The target was holo-[acyl-carrier-protein] synthase from candidate division TM6 bacterium RIFCSPHIGHO2_12_FULL_32_22: MQIKIGCDLVNIERFKKSLENGGNLFLEKIFSPEELKNRNKIESLAGLFAAKEATFKALDITTDNWLNIRILKQKSGKPYLILDSIDLNFEYSCDISISHDGIYALAFVTFLIRE

The starting binder was a 126-residue nanobody (VHH): QVQLQESGGGLVQAGGSLRLSCAASGGTLRNAVMAWFRQAPGKAREFAAGISSSDGSTDYEDSVKGRFTISRDNAKNTMYLQMNSLKPEDTAVYYCAASRNVDSDFMRLIDFYQYWGKGTQVTVSS

Modelled complex:
């Protein structure tokens, strides 16, 4: 078993400007419709972005895999992360934590890789 | 890559039994969470039963609890669904599903699963 960790810190104003410049095309490149459901606050989207960046770092995968990382919620609000088929041939468990305060959003992702 | 193949469906009278099989190949699924979903005519695909190989837990939709038993043979890389005391409302296409995320907390959620079989028809006549 192998443990992998990633973290990312996102400046919310910089993220907002990127969203404004890229519009719906940027949004659709990064987030699935299911991930956008009931997430309309900029800090929440910045946190989700940070979580995907943290995942890229933890797994050392390329940033053209945005839609292959899905972070969804149960009815309880409990998040879960799904890695769609993107060359990964391993079993895993993972946990994520997302926070924001002031001008920053922060995410941590941990993976336990089962080969 | 990962492929799931269901078998064992068919026509059976109410009160009868069937055993479904799901053979997995083409990838690592030793500790995967696996499940059976079913889709009755005109309805959404819904969770029926699930099993986690990593923690041994099982879960069942209320309407099948006590009648269906999910199991797995890791040596054969095959999951089974024993369906007893079948009712006409059990008529559906049954789908095998698997997730490389091994967290059994998400077993009931259809979006949790990345790999799906083509389905096998189960028809229960009255």
């Amino acid at each position: 078993m192998q443990i992998k960790i990633g973290c990312d810190l996102v400046n919310i104003e910089r993220f907002k400007k990127s969203l404004e410049n890229g519009g719906n095309l940027f949004l659709e490149k990064i987030f699935s419709p299911e991930e956008l459901k009931n997430r309309n606050k900029i800090e929440s989207l910045a946190g989700l972005f940070a979580a995907k960046e943290a995942t890229f770092k933890a797994l050392d995968i390329t940033t053209d895999n945005w839609l292959n990382i899905r972070i969804l919620k149960q009815k309880s609000g409990k998040p879960y992360l799904i890695l769609d088929s993107i060359d990964l041939n391993f079993e895993y468990s993972c946990d994520i934590s997302i926070s924001h305060d002031g001008i920053y959003a922060l995410a941590f992702v941990t993976f336990l890789i089962r080969e | 890559q990962v492929q799931l193949q269901e078998s064992g469906g068919g026509l059976v009278q109410a009160g009868g039994s069937l055993r479904l099989s799901c053979a997995a190949s083409g990838g690592t699924l030793r500790n995967a969470v696996m499940a059976w979903f079913r889709q009755a005519p005109g309805k959404a695909r819904e969770f029926a039963a699930g099993i986690s190989s990593s923690d041994g837990s099982t879960d069942y939709e209320d309407s099948v609890k006590g009648r269906f038993t999910i199991s797995r043979d890791n040596a054969k890389n095959t999951m089974y669904l024993q369906m007893n005391s079948l009712k006409p409302e059990d008529t559906a296409v049954y789908y095998c599903a698997a997730s490389r995320n091994v967290d059994s907390d998400f077993m009931r959620l259809i979006d949790f699963y990345q790999y799906w079989g083509k389905g096998t028809q189960v028809t229960v006549s009255s």

The site lay mainly on the target's strands and loops from Arg70 to Ser93. Numbering was sequential along each chain and followed no antibody scheme. In the binder's CDR3, Arg100 and Val102 paired backbone to backbone with target Tyr92, while Phe106, Leu109 and Phe112 covered the area around target Gln74, Tyr80 and Ile82. CDR1 gathered around target Glu91.

All structures and affinity changes were predicted by computation, and none was measured. Each candidate was made from the template, the best design up to that point, and compared with it.

The first candidate combined G27T, F106L and F112M, and its predicted affinity was much lower. Binder Phe106 had rested against target Gln74, Lys78 and Tyr80, binder Phe112 against target Ile82, and binder Gly27 had grazed target Asn89. Removing both rings may have cost packing, but no reliable pose emerged, and the three changes could not be separated.

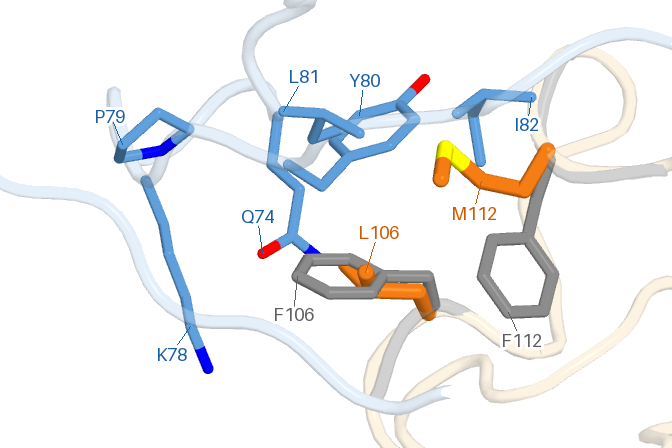
F106L and F112M overlaid on the template's pose near target Gln74, Lys78, Tyr80 and Ile82, with old side chains gray, new ones orange and target residues blue. In every panel, a dashed line is a polar contact in that particular model; the text goes by what most predictions agree on, which may be fewer bonds.

T28D, F112M and Y115W together also lowered predicted affinity sharply, leaving the binder's placement uncertain. Binder Thr28 had lain against target Glu91, so an aspartate there could have been repelled. However, the binder also lost the ring that met target Ile82 and gained bulk at position 115, which had no stable contact.

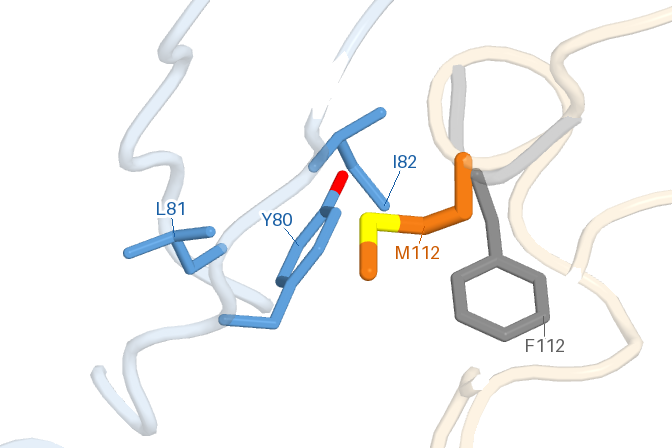
F112M overlaid on the template's pose near target Tyr80, Leu81 and Ile82.

With F112L alone, predicted affinity was lower. Binder Phe112 had contacted target Ile82, whereas the leucine met target Leu27 in a different pose. The aromatic ring apparently helped hold this template in its original orientation.

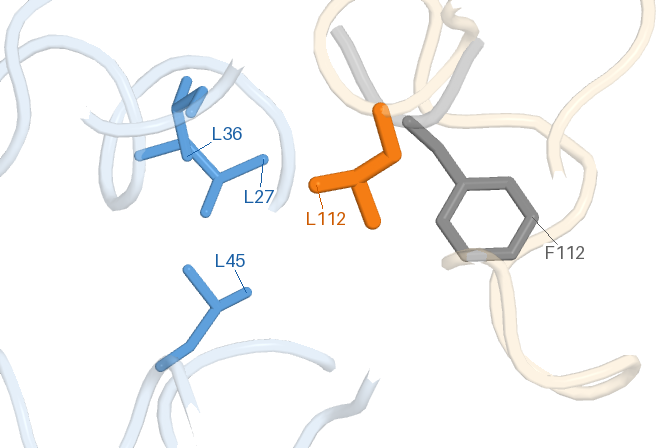
F112L near target Leu27, Leu36 and Leu45, with the template overlaid on the candidate's pose.

A candidate carrying R100Y, F106A and D111E had far lower predicted affinity. It lost the arginine that hydrogen-bonded to target Asn89 and the ring that covered target Tyr80, and it lengthened an acidic residue whose backbone had bonded to target Arg70. Without a dependable pose, any of these could have been responsible.

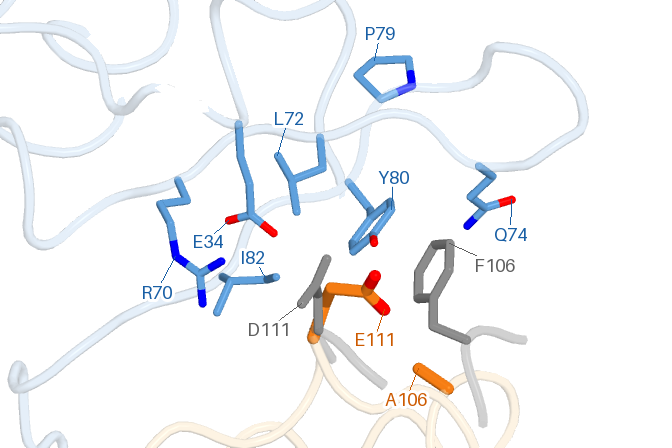
D111E and F106A with target Glu34, Arg70, Leu72, Gln74 and Tyr80.

The single change L29R brought predicted affinity down steeply. Binder Leu29 had only brushed target Glu91, and the candidate could not be placed with confidence. An arginine near a glutamate might have seemed attractive, and that marginal contact did not explain the loss.

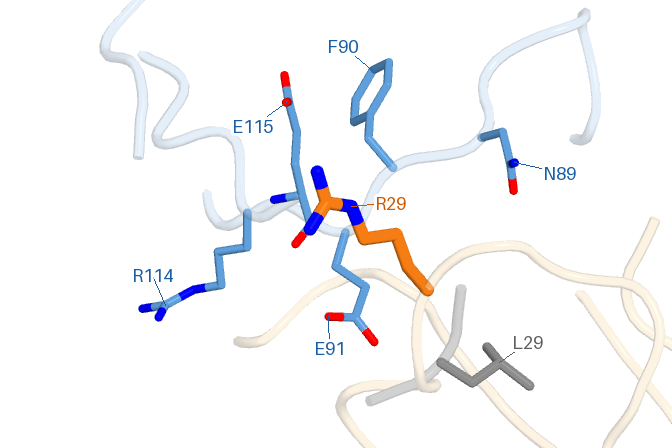
L29R overlaid on the template's pose near target Asn89, Glu91 and Arg114.

N101V gave lower predicted affinity. The side chain of binder Asn101 had hydrogen-bonded to the backbone of target Leu81 and lain against target Tyr92. Valine has no polar side-chain group to make that bond, a plausible cause, although the new pose was too uncertain to confirm it.

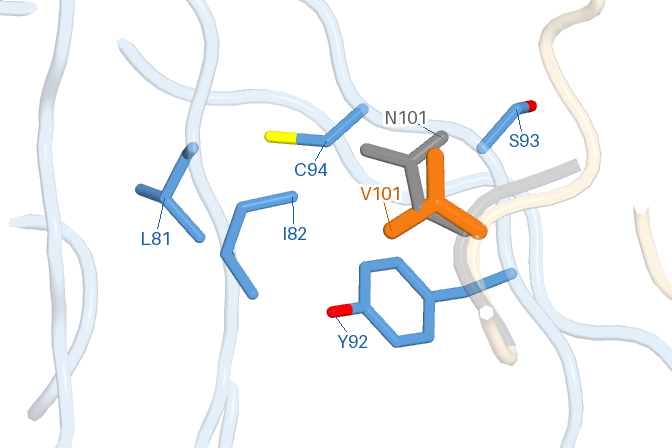
N101V with target Leu81, Ile82 and Tyr92.

When N101K, V102W and F106N were introduced together, predicted affinity was higher, and this candidate replaced the starting design as the template. Binder Lys101 retained the bond to the backbone of target Leu81, since its amine, like an amide, can donate a hydrogen bond. Binder Trp102 kept the valine's contacts and extended to target Leu112. Binder Asn106 gave up target Lys78 but stayed against Tyr80 and hydrogen-bonded to Gln74. Elsewhere, binder Asn31 gained a bond to target Arg114, while binder Leu109 lost touch with target Gln74. Broader packing and new polar contacts may both have helped, but the comparison isolated no single change.

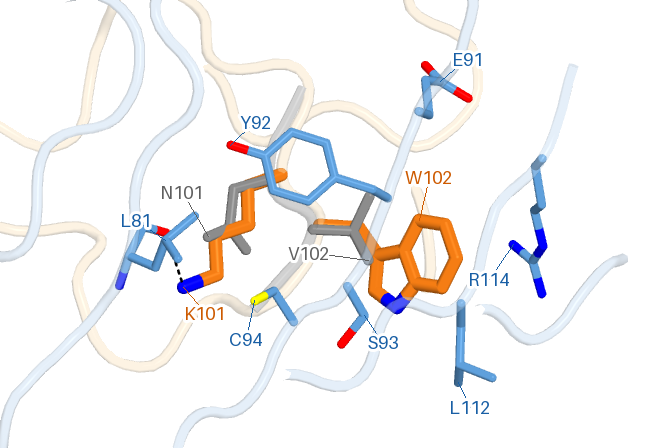
V102W and N101K with target Leu81, Tyr92, Ser93, Leu112 and Arg114.

R100D, N106W and Q114T left predicted affinity far below that of the new template, with no trustworthy pose. Binder Arg100 had bonded to the backbone of target Leu88 and lain against Glu91, surroundings probably ill suited to an acid. The changes also put at risk the bond from binder Asn106 to target Gln74 and the contact of binder Gln114 with target Asp84.

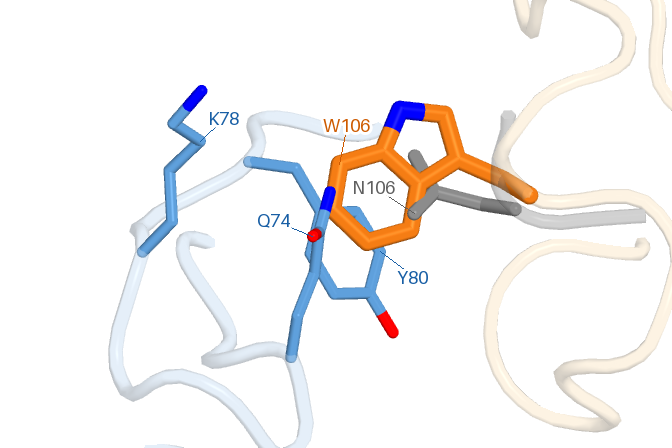
N106W overlaid on the template's pose near target Gln74, Lys78 and Tyr80.

Pairing L29F with R100T produced much lower predicted affinity. Binder Phe29 skimmed target Glu91 just as leucine had. Binder Thr100 preserved the backbone pairing with target Tyr92 but lost the bond to Leu88 and the packing against Leu88 and Glu91. This suggested that threonine was too short, though a cost from L29F remained possible.

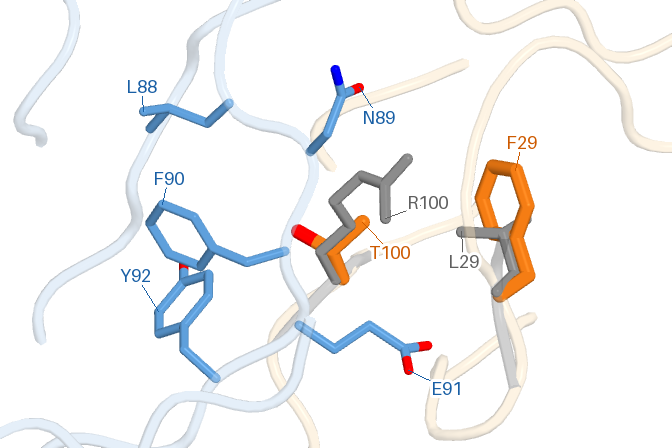
R100T and L29F with target Leu88, Glu91 and Tyr92.

For L29K with R30V, predicted affinity was lower. Binder Arg30 had bonded through its backbone to target Glu91 and through its side chain to the backbone of target Glu115. The valine made neither bond, and the lysine found no lasting partner. Binder Asn31 also lost side-chain bonds to target Glu91 and Arg114, consistent with a loosening of CDR1.

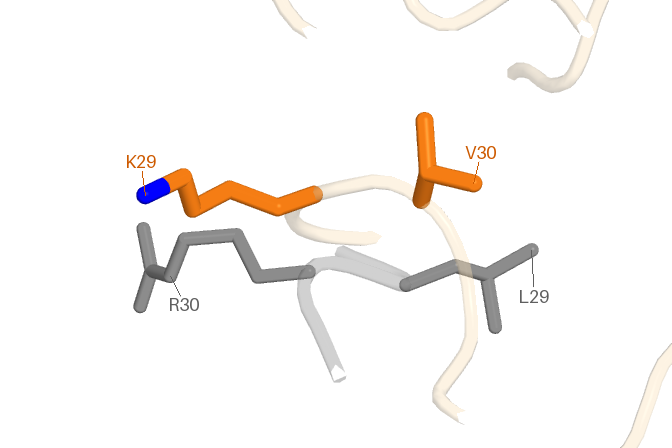
R30V and L29K, with the template overlaid on the candidate's pose and no target residue near enough to draw.

Y115H raised predicted affinity and was carried into the template. Both the old tyrosine and the new histidine sat against target Ile86. The smaller ring may have fitted that loop more comfortably, but the contacts showed no difference that accounted for the gain.

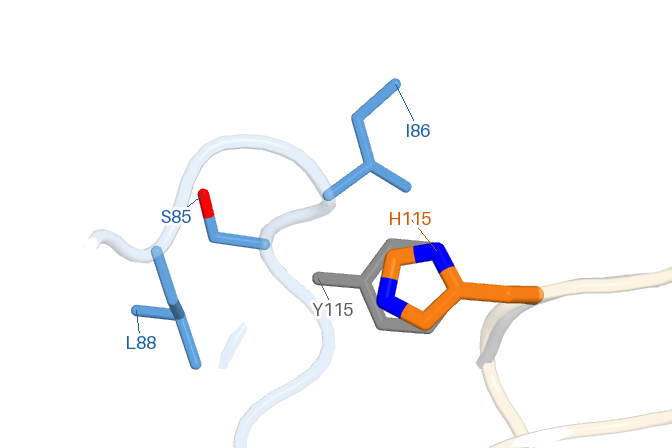
Y115H with target Ser85, Ile86 and Leu88.

The combination of L29N, N31G and D111I reduced predicted affinity. Binder Ile111 removed a negative charge near target Glu34, kept the backbone bond to Arg70 and added packing there. Against this, binder Gly31 lost the bonds to target Glu91 and Arg114, and binder Leu109 parted from target Tyr80, while binder position 29 stayed peripheral. Any benefit from relieving the charge repulsion was evidently outweighed.

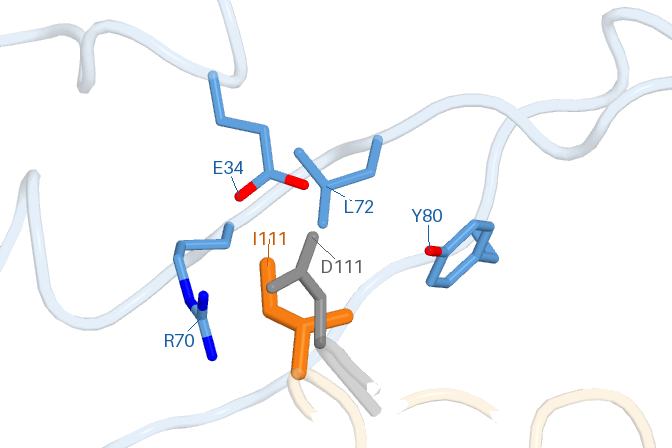
D111I with target Glu34, Arg70, Leu72 and Tyr80.

After D103Y, predicted affinity was much lower. In the template, binder Asp103 had hydrogen-bonded to target Ser93 and the backbone of Cys94. A bulky phenol probably could not reproduce these close polar contacts, and the candidate had no well-defined pose.

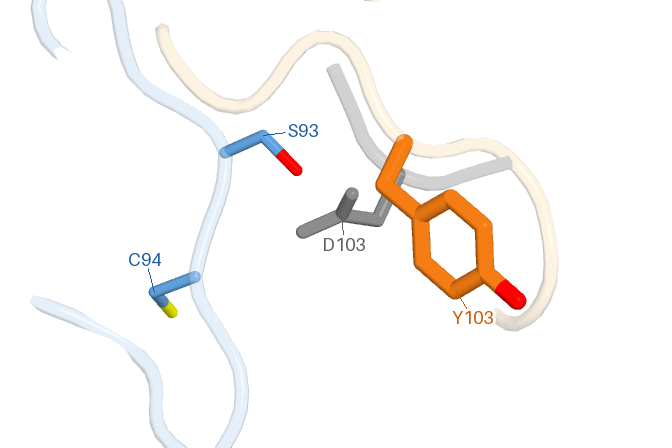
D103Y with target Ser93 and Cys94.

W102A caused a large fall in predicted affinity. Binder Ala102 still paired with the backbone of target Tyr92, but the tryptophan's packing against target Met1, Glu91, Tyr92, Ser93, Leu112 and Arg114 disappeared. Binder Arg30 and Asn31 also lost bonds to target Glu91. The indole therefore seemed both to bury a broad surface and to steady the neighboring loop.

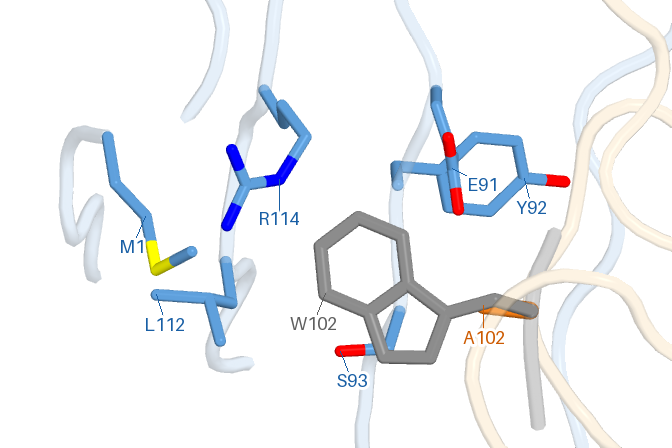
W102A with target Met1, Glu91, Tyr92, Ser93, Leu112 and Arg114.

The R100K candidate had higher predicted affinity and became the template. Binder Lys100 kept the bonds to the backbones of target Leu88 and Tyr92 and still lay against Glu91, though it no longer packed against Leu88. Binder Thr28 gained packing against target Glu91, and binder Ala32 a backbone bond to it. Lysine may have supplied the same charge while leaving more room for CDR1.

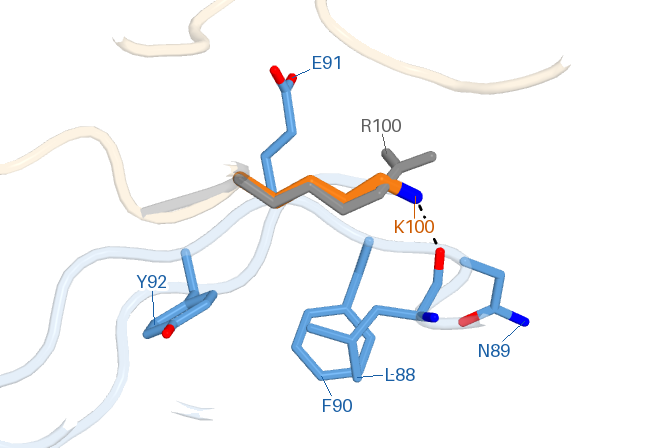
R100K with target Leu88, Asn89, Glu91 and Tyr92.

With K100R and W102P, predicted affinity dropped far below the template's, and no credible pose was found. The first change reversed the preceding gain. The second removed the indole and, because proline lacks a backbone NH, may also have disrupted the pairing with target Tyr92.

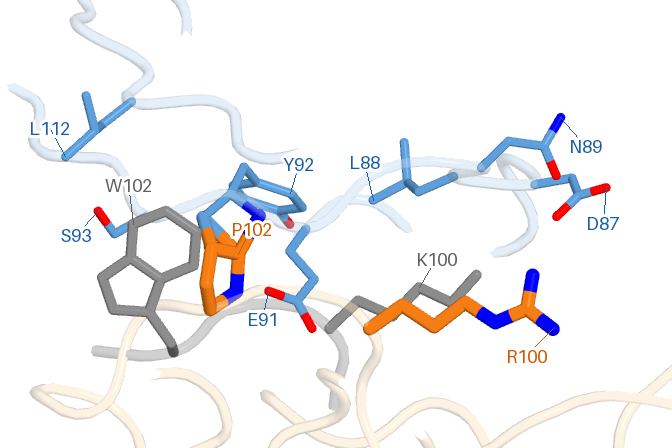
W102P and K100R with target Leu88, Glu91, Tyr92 and Leu112.

D103Q led to far lower predicted affinity. Binder Asp103 had bonded to target Ser93 and Cys94, and the glutamine's contacts could not be established. Since glutamine and tyrosine can both form hydrogen bonds, the aspartate's short reach, its charge or both probably mattered.

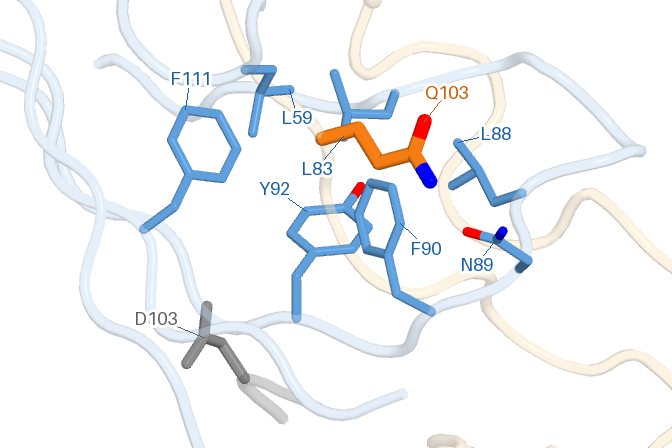
D103Q overlaid on the template's pose, with target Leu83, Leu88, Phe90 and Tyr92.

N31M together with F112L gave higher predicted affinity, and both changes were kept. Binder Met31 lost the bonds to target Glu91 and Arg114, and binder Thr28, Arg30 and Ala32 also gave up interactions with that glutamate. Binder Leu112 only grazed target Tyr80 and Ile82. In exchange, binder Lys101 and Asp103 settled against target Tyr80, the aspartate adding a hydrogen bond. This shift toward CDR3 may have outweighed the losses. F112L alone had lowered predicted affinity in the starting design, so either its effect depended on the surrounding sequence or N31M more than covered its cost.

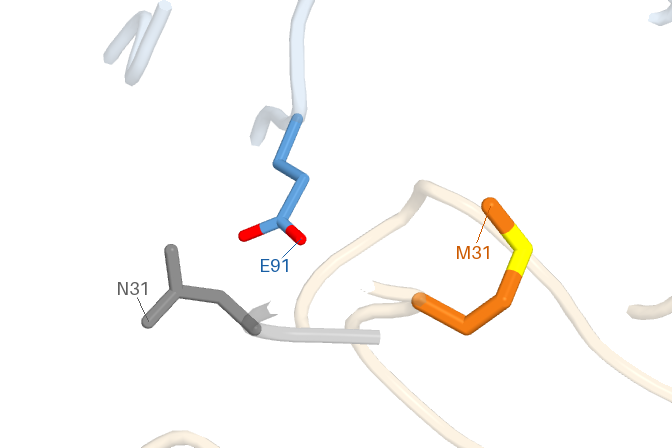
N31M near target Glu91, with the template overlaid on the candidate's pose.

That candidate was the best overall, with a confidently modelled interface and much higher predicted affinity than the start. It carried N31M, R100K, N101K, V102W, F106N, F112L and Y115H: QVQLQESGGGLVQAGGSLRLSCAASGGTLRMAVMAWFRQAPGKAREFAAGISSSDGSTDYEDSVKGRFTISRDNAKNTMYLQMNSLKPEDTAVYYCAASKKWDSDNMRLIDLYQHWGKGTQVTVSS

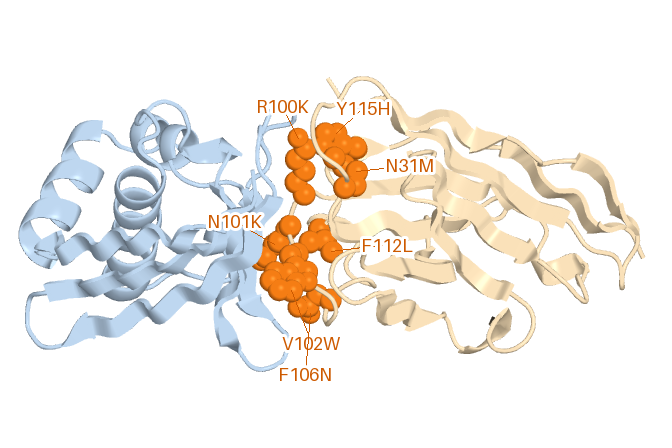
The final complex, with the target pale blue, the binder pale orange and side chains that differ from the start shown as orange spheres.

Taken together, the predictions favored an interface carried by binder residues 100 to 103, with backbone pairing to target Tyr92. Position 100 suited a long, positive side chain that reached the backbone of target Leu88, with lysine preferred to arginine. Position 101 suited a hydrogen-bond donor for the backbone of target Leu81. At 102, the predictions favored tryptophan spread across target Met1, Tyr92, Ser93 and Leu112, and at 103 an aspartate, which in the final design bonded to target Tyr80.

Around this core, the favored design placed binder Asn106 at target Gln74, binder Leu109 on target Tyr80, binder Gln114 at target Asp84 and binder His115 on target Ile86. Binder Asp111 formed a salt bridge with target Arg70 despite the nearby Glu34. Of these outer residues, only the histidine was supported by a change made alone.

The predictions argued against alanine or proline at binder position 102, valine at 101, tyrosine or glutamine at 103, and arginine at 29. Short, acidic or aromatic residues at 100, and other replacements of Leu29, also accompanied lower predicted affinity, though only in combinations. The hydrogen bonds from CDR1 to target Glu91 appeared dispensable, but the only favored candidate that gave them up also gained CDR3 contacts with target Tyr80.